Designing a 65-residue minibinder against a TnsA endonuclease domain

The most distinctive feature of this site is a pair of neighbouring histidines on a target helix, aromatic and polar at once, with greasy and polar surface around them. The target is the TnsA endonuclease N-terminal domain-containing protein from Pseudomonas; TnsA proteins cut DNA during Tn7-type transposition. Its sequence and that of the starting binder were as follows.

Target: MTLLYSRKNDTPVACANVLQAEQCIYLEYRKDVIAYECRPPTLCRGTTVFNADFLVHLKTGSRVYYKVLSPRFREMPDAQQAMNAVETMLLDSGYFFHWIEHAQLPNSIITQNLQYLYHHSLAGSESSAQRVCQLVSDVQPNRTDLKTLIDMDVATSDICYAIFQGHLSVNLNQKLTLSTHIWRQS

Starting binder: MSKEEKIAKELTKIYKKEIKEFDKLSKKEKKERVKLYKEAEPYLSGELLLFVRSFIREENILEKS

Predicted structure:
């Protein structure tokens, strides 16, 4: 069991392992997610049992059960039959749900970038992030990089907060470096 | 609040303090601290492992000029 502090829930969440904690960090990053439950209570109907990975609360007001399928789950015998039984139970119960293919998860580069940004953002603040955003706009509105901000003595925790919360943007598909371009999201 | 929630909140406060103290370290001091974290990493699990990895990654970021 891995305990991860959730900023959106303002409480620690109990994850089954490190991989699930990384998935929670992605939920923390998504702008459309306002809160989530990790490992929600089991749903049962007759002989059908469903253990979702998350119950996600969206900004739309929808609550959606998420299940991350194991790699190559759909290649296994009877996979479609098992999914149909669960889908029937969920539909009949009025629940929204989403199956997540393993390939739909963020790749390792994105995951490692987000894990770094999230943990360091815990020491950042909204007010400090707004100051960082103003610096980006004032100095080099379209050409600022991480080195420039660090050379200006901006705390990395505030930079990470601003990026993680979406005030500043970076290319998450590439490893973060001192040369990483940072721009303000308009 | 449960005992686990109280403990995790206290750990979060400790992590926030360590981040702030780490940010104050010189580049040389950060490298020395991260060397210790790299030596400890194989023996860690759970949230502490994730937290320690975040500092190792920061040092990798800062190492490139």
């Amino acid at each position: 069991m891995t305990l991860l502090y959730s900023r959106k829930n303002d409480t620690p969440v109990a994850c089954a392992n490190v991989l699930q904690a990384e998935q929670c960090i992605y939920l923390e990053y998504r702008k459309d997610v306002i809160a989530y439950e990790c490992r929600p209570p089991t749903l049962c109907r007759g002989t059908t049992v469903f253990n979702a990975d998350f119950l996600v609360h969206l900004k739309t007001g929808s609550r959606v059960y998420y299940k991350v399928l194991s790699p190559r789950f759909r290649e296994m015998p009877d996979a479609q039959q098992a999914m149909n039984a669960v889908e029937t139970m969920l539909l009949d119960s009025g629940y929204f749900f989403h199956w997540i293919e393993h390939a739909q998860l963020p790749n390792s580069i994105i995951t490692q970038n987000l894990q770094y940004l999230y943990h360091h953002s815990l020491a950042g603040s909204e007010s400090s992030a707004q100051r960082v955003c103003q610096l980006v706009s004032d100095v080099q509105p379209n050409r600022t990089d991480l080195k420039t901000l660090i050379d200006m003595d901006v705390a990395t925790s505030d930079i990470c907060y601003a990026i993680f919360q979406g005030h500043l943007s970076v290319n998450l598909n590439q490893k973060l470096t001192l040369s990483t371009h940072i721009w303000r999201q308009s | 609040m449960s005992k686990e929630e109280k403990i995790a909140k206290e750990l979060t406060k400790i992590y926030k303090k360590e981040i702030k103290e780490f940010d104050k370290l010189s580049k040389k001091e950060k490298k020395e601290r991260v060397k210790l974290y790299k030596e400890a990493e194989p023996y860690l699990s759970g949230e502490l492992l994730l937290f320690v990895r975040s500092f190792i990654r920061e040092e990798n970021i800062l190492e490139k000029s």

The histidines are target His119 and His120. Target Gln112, Asn113 and Tyr116 lie along the same helix, the strand residues Leu3, Leu4 and Tyr5 lie to one side, and the loop from Lys175 to Leu178 lies to another. The binder met this surface with its first and third helices. Structures and verdicts alike were computed, not measured, and whether any of these designs really binds is unknown. Each candidate below was compared with the running best, which at first was the starting binder.

1. The first candidate carried Glu58Leu, in the binder's third helix. Glu58 packed against target Tyr116 and His120 and hydrogen-bonded to target Thr156. The edit came out behind in the prediction, by a clear margin, and the starting binder stayed the running best. Leu58 still touched Tyr116 and His120, and binder Ile61 picked up target Leu178, but the bond to Thr156 was gone. Leucine probably gave up a polar contact without covering enough new surface to repay it.

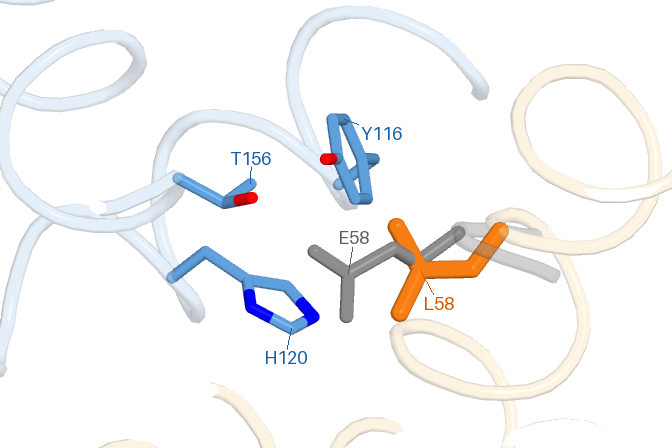
Close-up of Glu58Leu, with the old side chain in gray, the new one in orange and target residues Tyr116, His120 and Thr156 in blue. In every panel, a dashed line is a polar contact in that particular model; only those that persist from model to model count as bonds in the text.

2. Next came Phe55Tyr, also in the third helix. Phe55 lay against target His120, and the edit kept the ring while adding a hydroxyl. It was predicted to be strongly deleterious, so the running best did not change. The model settled on no reliable placement for the variant, so there are no new contacts to describe and nothing in them to explain the drop.

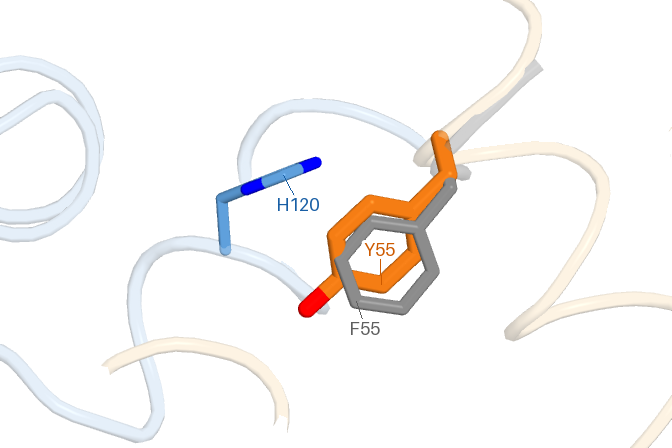
Close-up of Phe55Tyr, with target residue His120.

3. Ala8Val was a small enlargement on the first helix. Ala8 touched target Leu3 and Pro12, a greasy patch at the edge of the site. The edit was predicted to be neutral, and the running best was kept. Val8 met the same two residues, so the extra bulk apparently brought no new surface into play.

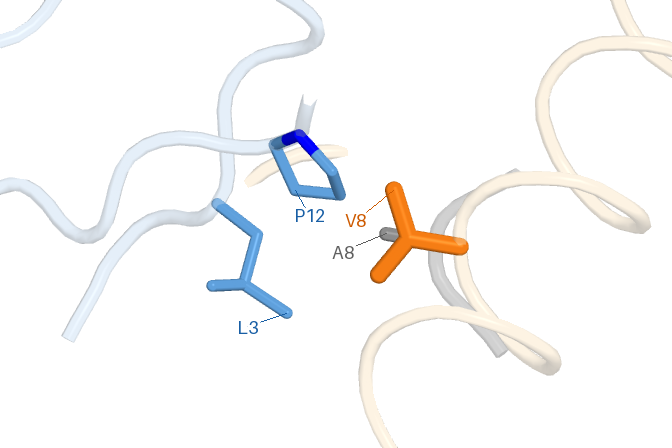
Close-up of Ala8Val, with target residues Leu3 and Pro12.

4. Leu50Phe put a ring in the third helix where leucine had been. The Leu50 side chain packed on target Val18, while its backbone hydrogen-bonded to target Gln115. This candidate underperformed in silico by a wide margin, and the starting binder remained the running best. No dependable pose emerged. One inference is that the larger side chain did not fit in the space leucine had filled.

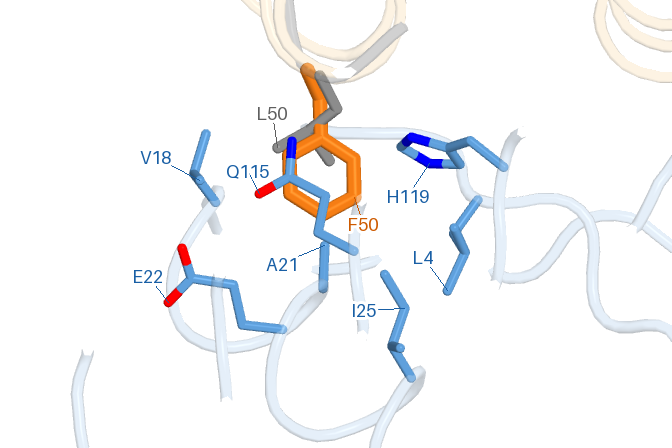
Close-up of Leu50Phe, with target residues Val18, Gln115 and His119 among those drawn.

5. Glu58Phe returned to position 58 with an aromatic side chain. As before, the glutamate it replaced touched target Tyr116 and His120 and bonded to Thr156. The edit was predicted to boost binding greatly, and this candidate became the running best. Phe58 packed on target Gln112, Asn113, Tyr116, Lys175 and Leu176. Nearby, binder Glu47 exchanged Leu3 for Leu4 and gained a hydrogen bond to His119, while the backbone of Arg57 bonded to Lys175. The losses were the Asp23 bond to Thr156 and the packing of Ser54 on His119. The likely reason is size: a broad, flat ring covered surface that leucine had not reached.

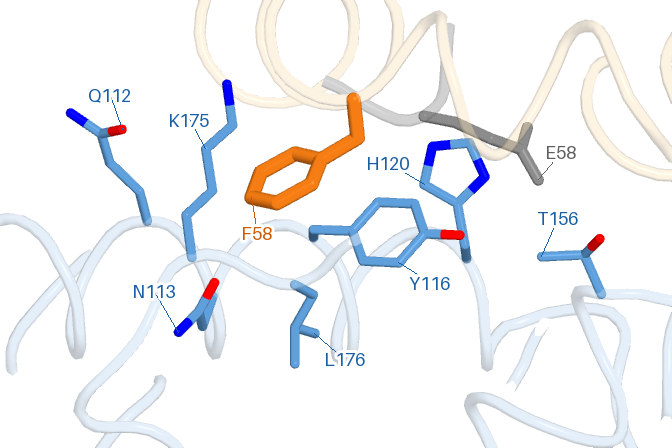
Close-up of Glu58Phe, with target residues Gln112, Asn113, Tyr116, His120, Thr156, Lys175 and Leu176.

6. Glu4Ile replaced a charged side chain with a greasy one near the start of the first helix. Glu4 packed on target Leu3. In the prediction the candidate came out level, and the running best stood. Ile4 rested on Leu3 just as the glutamate had, so this edge contact seems to depend little on charge.

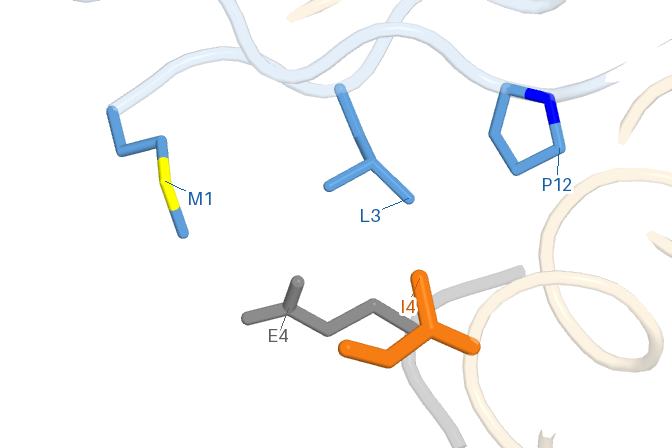
Close-up of Glu4Ile, with target residues Met1, Leu3 and Pro12.

7. Phe55Leu tried a greasy side chain without a ring at position 55, where Phe55 still lay against target His120. The edit was predicted to diminish binding severely, and it was not carried forward. Once more the model gave no trustworthy placement, and the contacts leave the result unexplained.

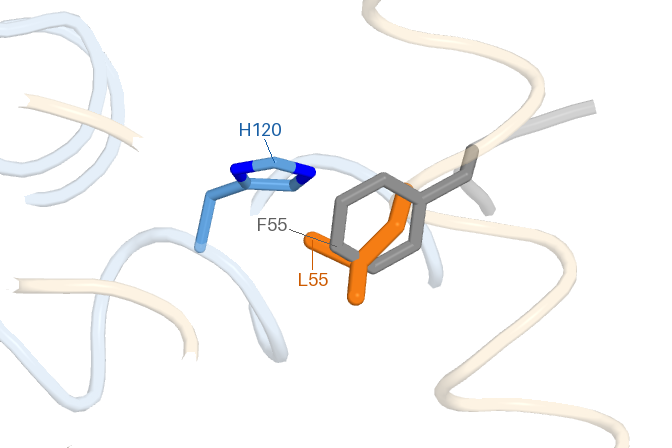
Close-up of Phe55Leu, with target residue His120.

8. Gly46Lys fell in the loop just before the third helix. Gly46 made only slight contact with target Thr2 and Val18. The candidate came out far behind in the prediction, leaving the running best in place. The lysine's position could not be modelled reliably. A long, charged side chain may simply have been hard to accommodate where glycine had none.

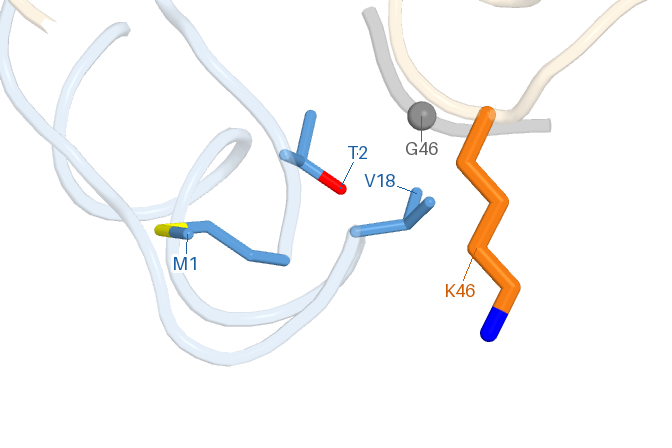
Close-up of Gly46Lys, with target residues Met1, Thr2 and Val18.

9. Two edits arrived together on the first helix, Lys20Ile and Asp23Leu. Lys20 packed on target Ala123, and Asp23 only grazed target Ser157. The pair was predicted to be strongly deleterious, and neither edit was kept. No reliable pose was available, and this candidate alone could not show which edit did the harm.

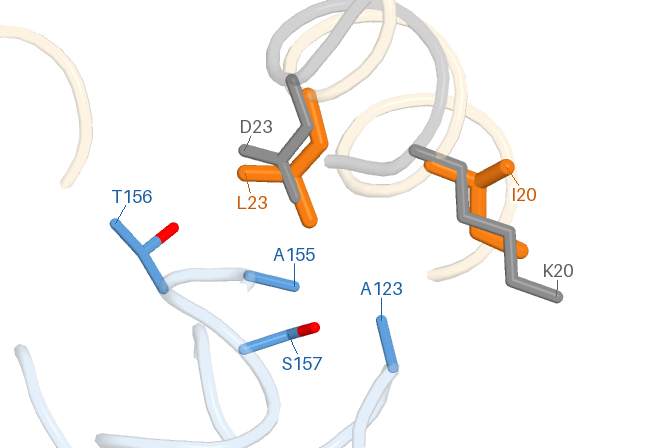
Close-up of Lys20Ile and Asp23Leu, with target residues Ala123, Ala155, Thr156 and Ser157.

10. Asp23Leu was then tried alone, with Lys20 left as it was. The aspartate it replaced had the same faint contact with target Ser157. This candidate outperformed the running best in silico by a clear margin and took its place. Leu23 lay lightly against target Ala155, Thr156 and Ser157, and binder Thr12 gained Leu122, while Ile61 lost Tyr116 and Ser65 lost Ile150. Those contacts are too thin to explain the gain fully, though an uncharged, greasy side chain may suit this edge better. The result also points to Lys20Ile as the likely source of trouble in the pair.

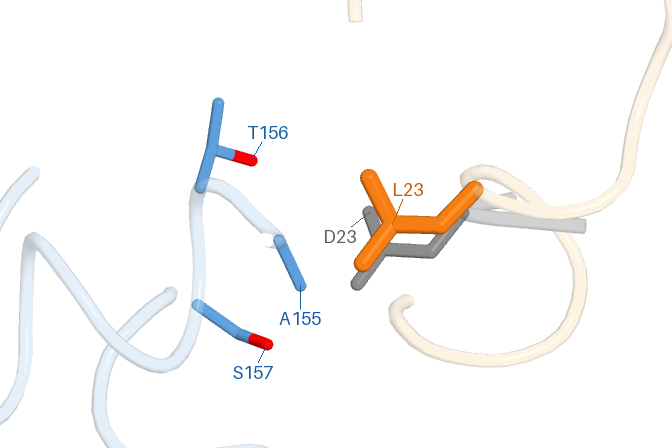
Close-up of Asp23Leu, with target residues Ala155, Thr156 and Ser157.

11. The next candidate combined Ile19Val on the first helix with Phe55Thr on the third. Ile19 packed on target His120 and Ala123, and Phe55 on His120. Together the edits were predicted to be beneficial, a clear gain, and the candidate became the running best. The binder shifted on the target. Val19 now met Leu122, and Thr55 both touched His120 and hydrogen-bonded to it. Binder Tyr15 packed on and bonded to His119, and Lys16 bonded to Tyr5. In exchange, Thr12 left Leu122, Ser54 lost its bond to His120 and Ile61 lost Leu176. A small, polar threonine plausibly suits the histidine, but the two edits were never separated, so neither can claim the gain.

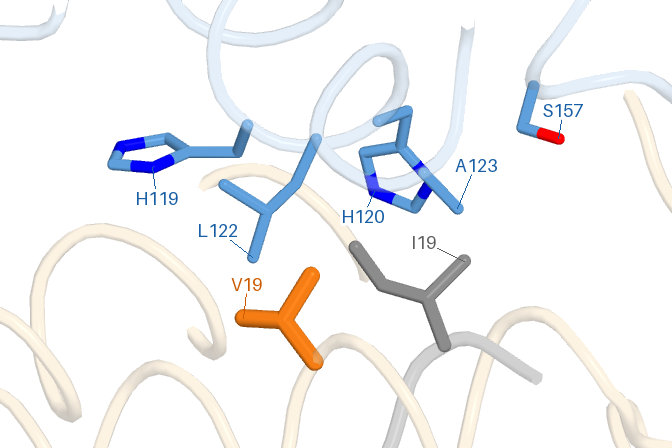
Close-up of Ile19Val, with target residues His119, His120, Leu122, Ala123 and Ser157.

12. Phe58Glu restored the original residue at position 58, now in the shifted pose. Phe58 packed on target Gln112, Asn113, Tyr116, Lys175 and Leu176. The edit underperformed in silico by a wide margin and was dropped. Glu58 kept only Tyr116 and Lys175. Arg57 gained a bond to Gln115, Ile61 met Leu176 and Lys64 met Leu178, but the backbone bond from Arg57 to Lys175, the Asn60 side-chain bond to the backbone of Leu176 and the Ile61 contact with Leu146 all disappeared. Even beside a positively charged lysine, glutamate probably could not make up for the ring's lost coverage.

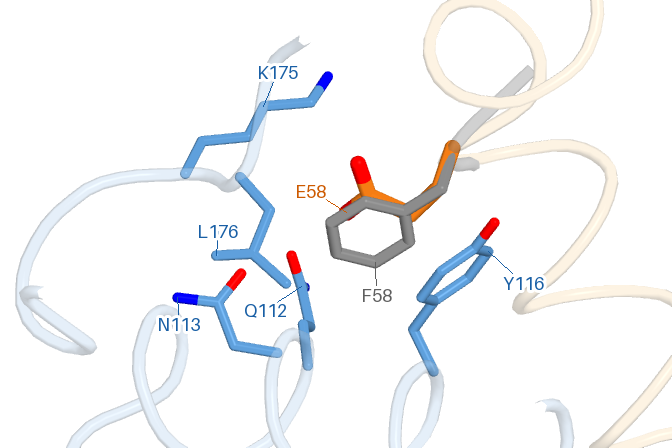
Close-up of Phe58Glu, with target residues Gln112, Asn113, Tyr116, Lys175 and Leu176.

13. Lys16His changed a first-helix residue that packed on target Tyr5 and Leu122 and hydrogen-bonded to Tyr5. Its effect was predicted to be neutral, and the running best was retained. His16 kept both packing contacts but not the bond, which suggests that the bond added little here.

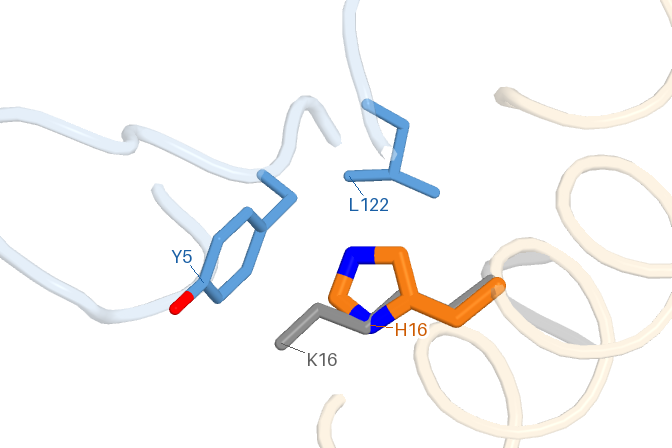
Close-up of Lys16His, with target residues Tyr5 and Leu122.

14. Phe58Val kept position 58 greasy but made it much smaller. The phenylalanine still had its five target neighbours, Gln112, Asn113, Tyr116, Lys175 and Leu176. The candidate was predicted to bind far less well, and the running best held. Val58 reached only Tyr116. Ser54 newly packed on Tyr116, and Ile61 and Leu62 on Thr177, but three hydrogen bonds were lost: Ser54 to the backbone of Tyr116, the Arg57 backbone to Lys175, and Asn60 to the backbone of Leu176. Greasiness without size was apparently not enough.

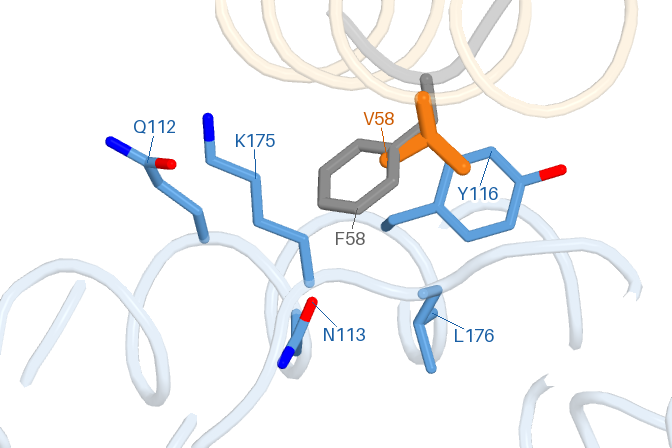
Close-up of Phe58Val, with target residues Gln112, Asn113, Tyr116, Lys175 and Leu176.

15. Phe22Leu removed a ring from the first helix, where Phe22 packed on target His120. It came out far behind in the prediction, so Phe22 stayed. The variant had no well-defined pose. Losing an aromatic partner for the histidine is a possible reason, though no contacts are there to confirm it.

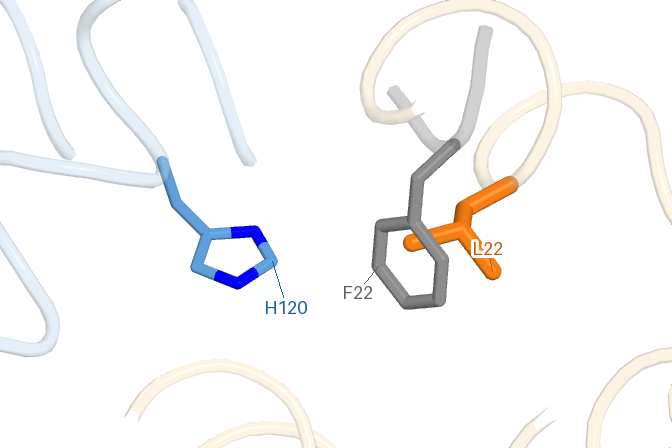
Close-up of Phe22Leu, with target residue His120.

16. Phe51Ile and Phe58Ser were made together in the third helix. Phe51 packed on target His119 and His120, and Phe58 on its five neighbours around Tyr116. The double edit was predicted to be highly deleterious, and neither change was carried forward. The model again offered no firm placement. Serine's small size at position 58 could account for much of the loss, but the share due to Phe51Ile is unknown.

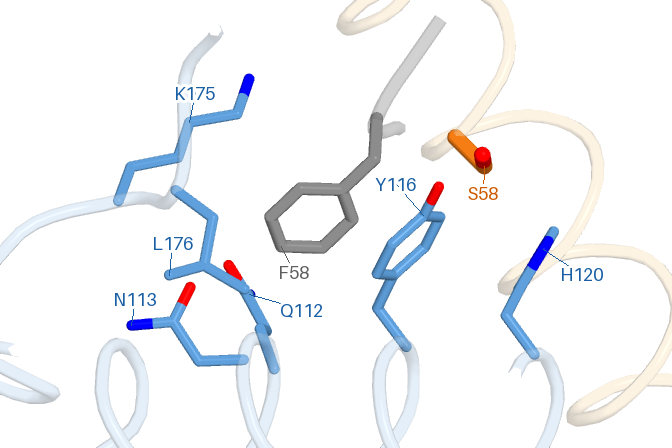
Close-up of Phe58Ser, the variant laid onto the earlier design's pose, with target residues Gln112, Asn113, Tyr116, His120, Lys175 and Leu176.

17. Leu23Asp and Glu47Ser were paired across the two helices. Leu23 now packed on target His120 and Ser157, while Glu47 packed on Leu4 and Tyr5 and its side chain bonded to the backbone of Tyr5. The prediction put this candidate far behind, and the running best survived. Asp23 bonded to Ser157, but Ser47 only skimmed Thr2 and Leu3. Ile61 gained Thr177, while Lys20 lost Leu122 and Ser54 lost its bond to the backbone of Tyr116. Serine was probably too short to replace glutamate's contacts, but the two edits cannot be weighed separately.

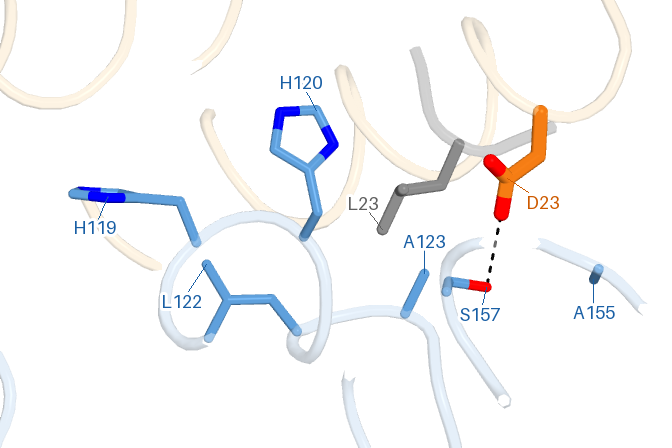
Close-up of Leu23Asp, with target residues His119, His120, Leu122, Ala123, Ala155 and Ser157.

The overall best was therefore the candidate from trial 11, which carried Ile19Val, Asp23Leu, Phe55Thr and Glu58Phe. It was predicted to bind far better than the starting binder.

Final binder: MSKEEKIAKELTKIYKKEVKEFLKLSKKEKKERVKLYKEAEPYLSGELLLFVRSTIRFENILEKS

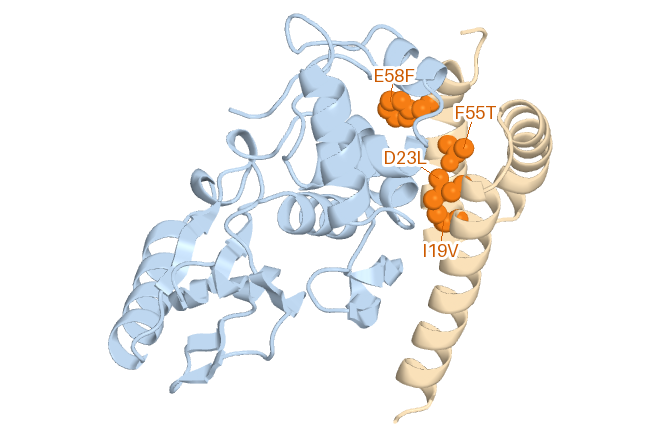
The whole final complex, with the target in pale blue, the binder in pale orange and the side chains that differ from the start as orange spheres.

What does this target want from a binder? The predictions favor, above all, a large aromatic side chain at binder position 58, set against target Tyr116, Lys175 and Leu176. Phenylalanine far outperformed glutamate in two settings and valine in one; leucine fell short even of glutamate. Serine failed too, though in company with another edit.

Around the histidines, the predictions favor keeping Phe22, and probably Phe51, which was tested only in a pair. Position 55 accepted threonine alongside Val19, whereas tyrosine and leucine fared badly with Ile19 in place. At position 23 leucine was preferred to aspartate when tested alone. Lys20 is best left alone, since isoleucine there was the likely culprit in a failed pair.

Toward the target's first strand, the predictions favor leucine over phenylalanine at position 50, glycine over lysine at position 46 and, less certainly, glutamate at position 47. Positions 4, 8 and 16 tolerated the single edits tried, so they offer some freedom but no demonstrated gain. The things to avoid are shrinking or charging position 58, adding bulk at positions 46 and 50, and assuming that a contact kept is binding kept.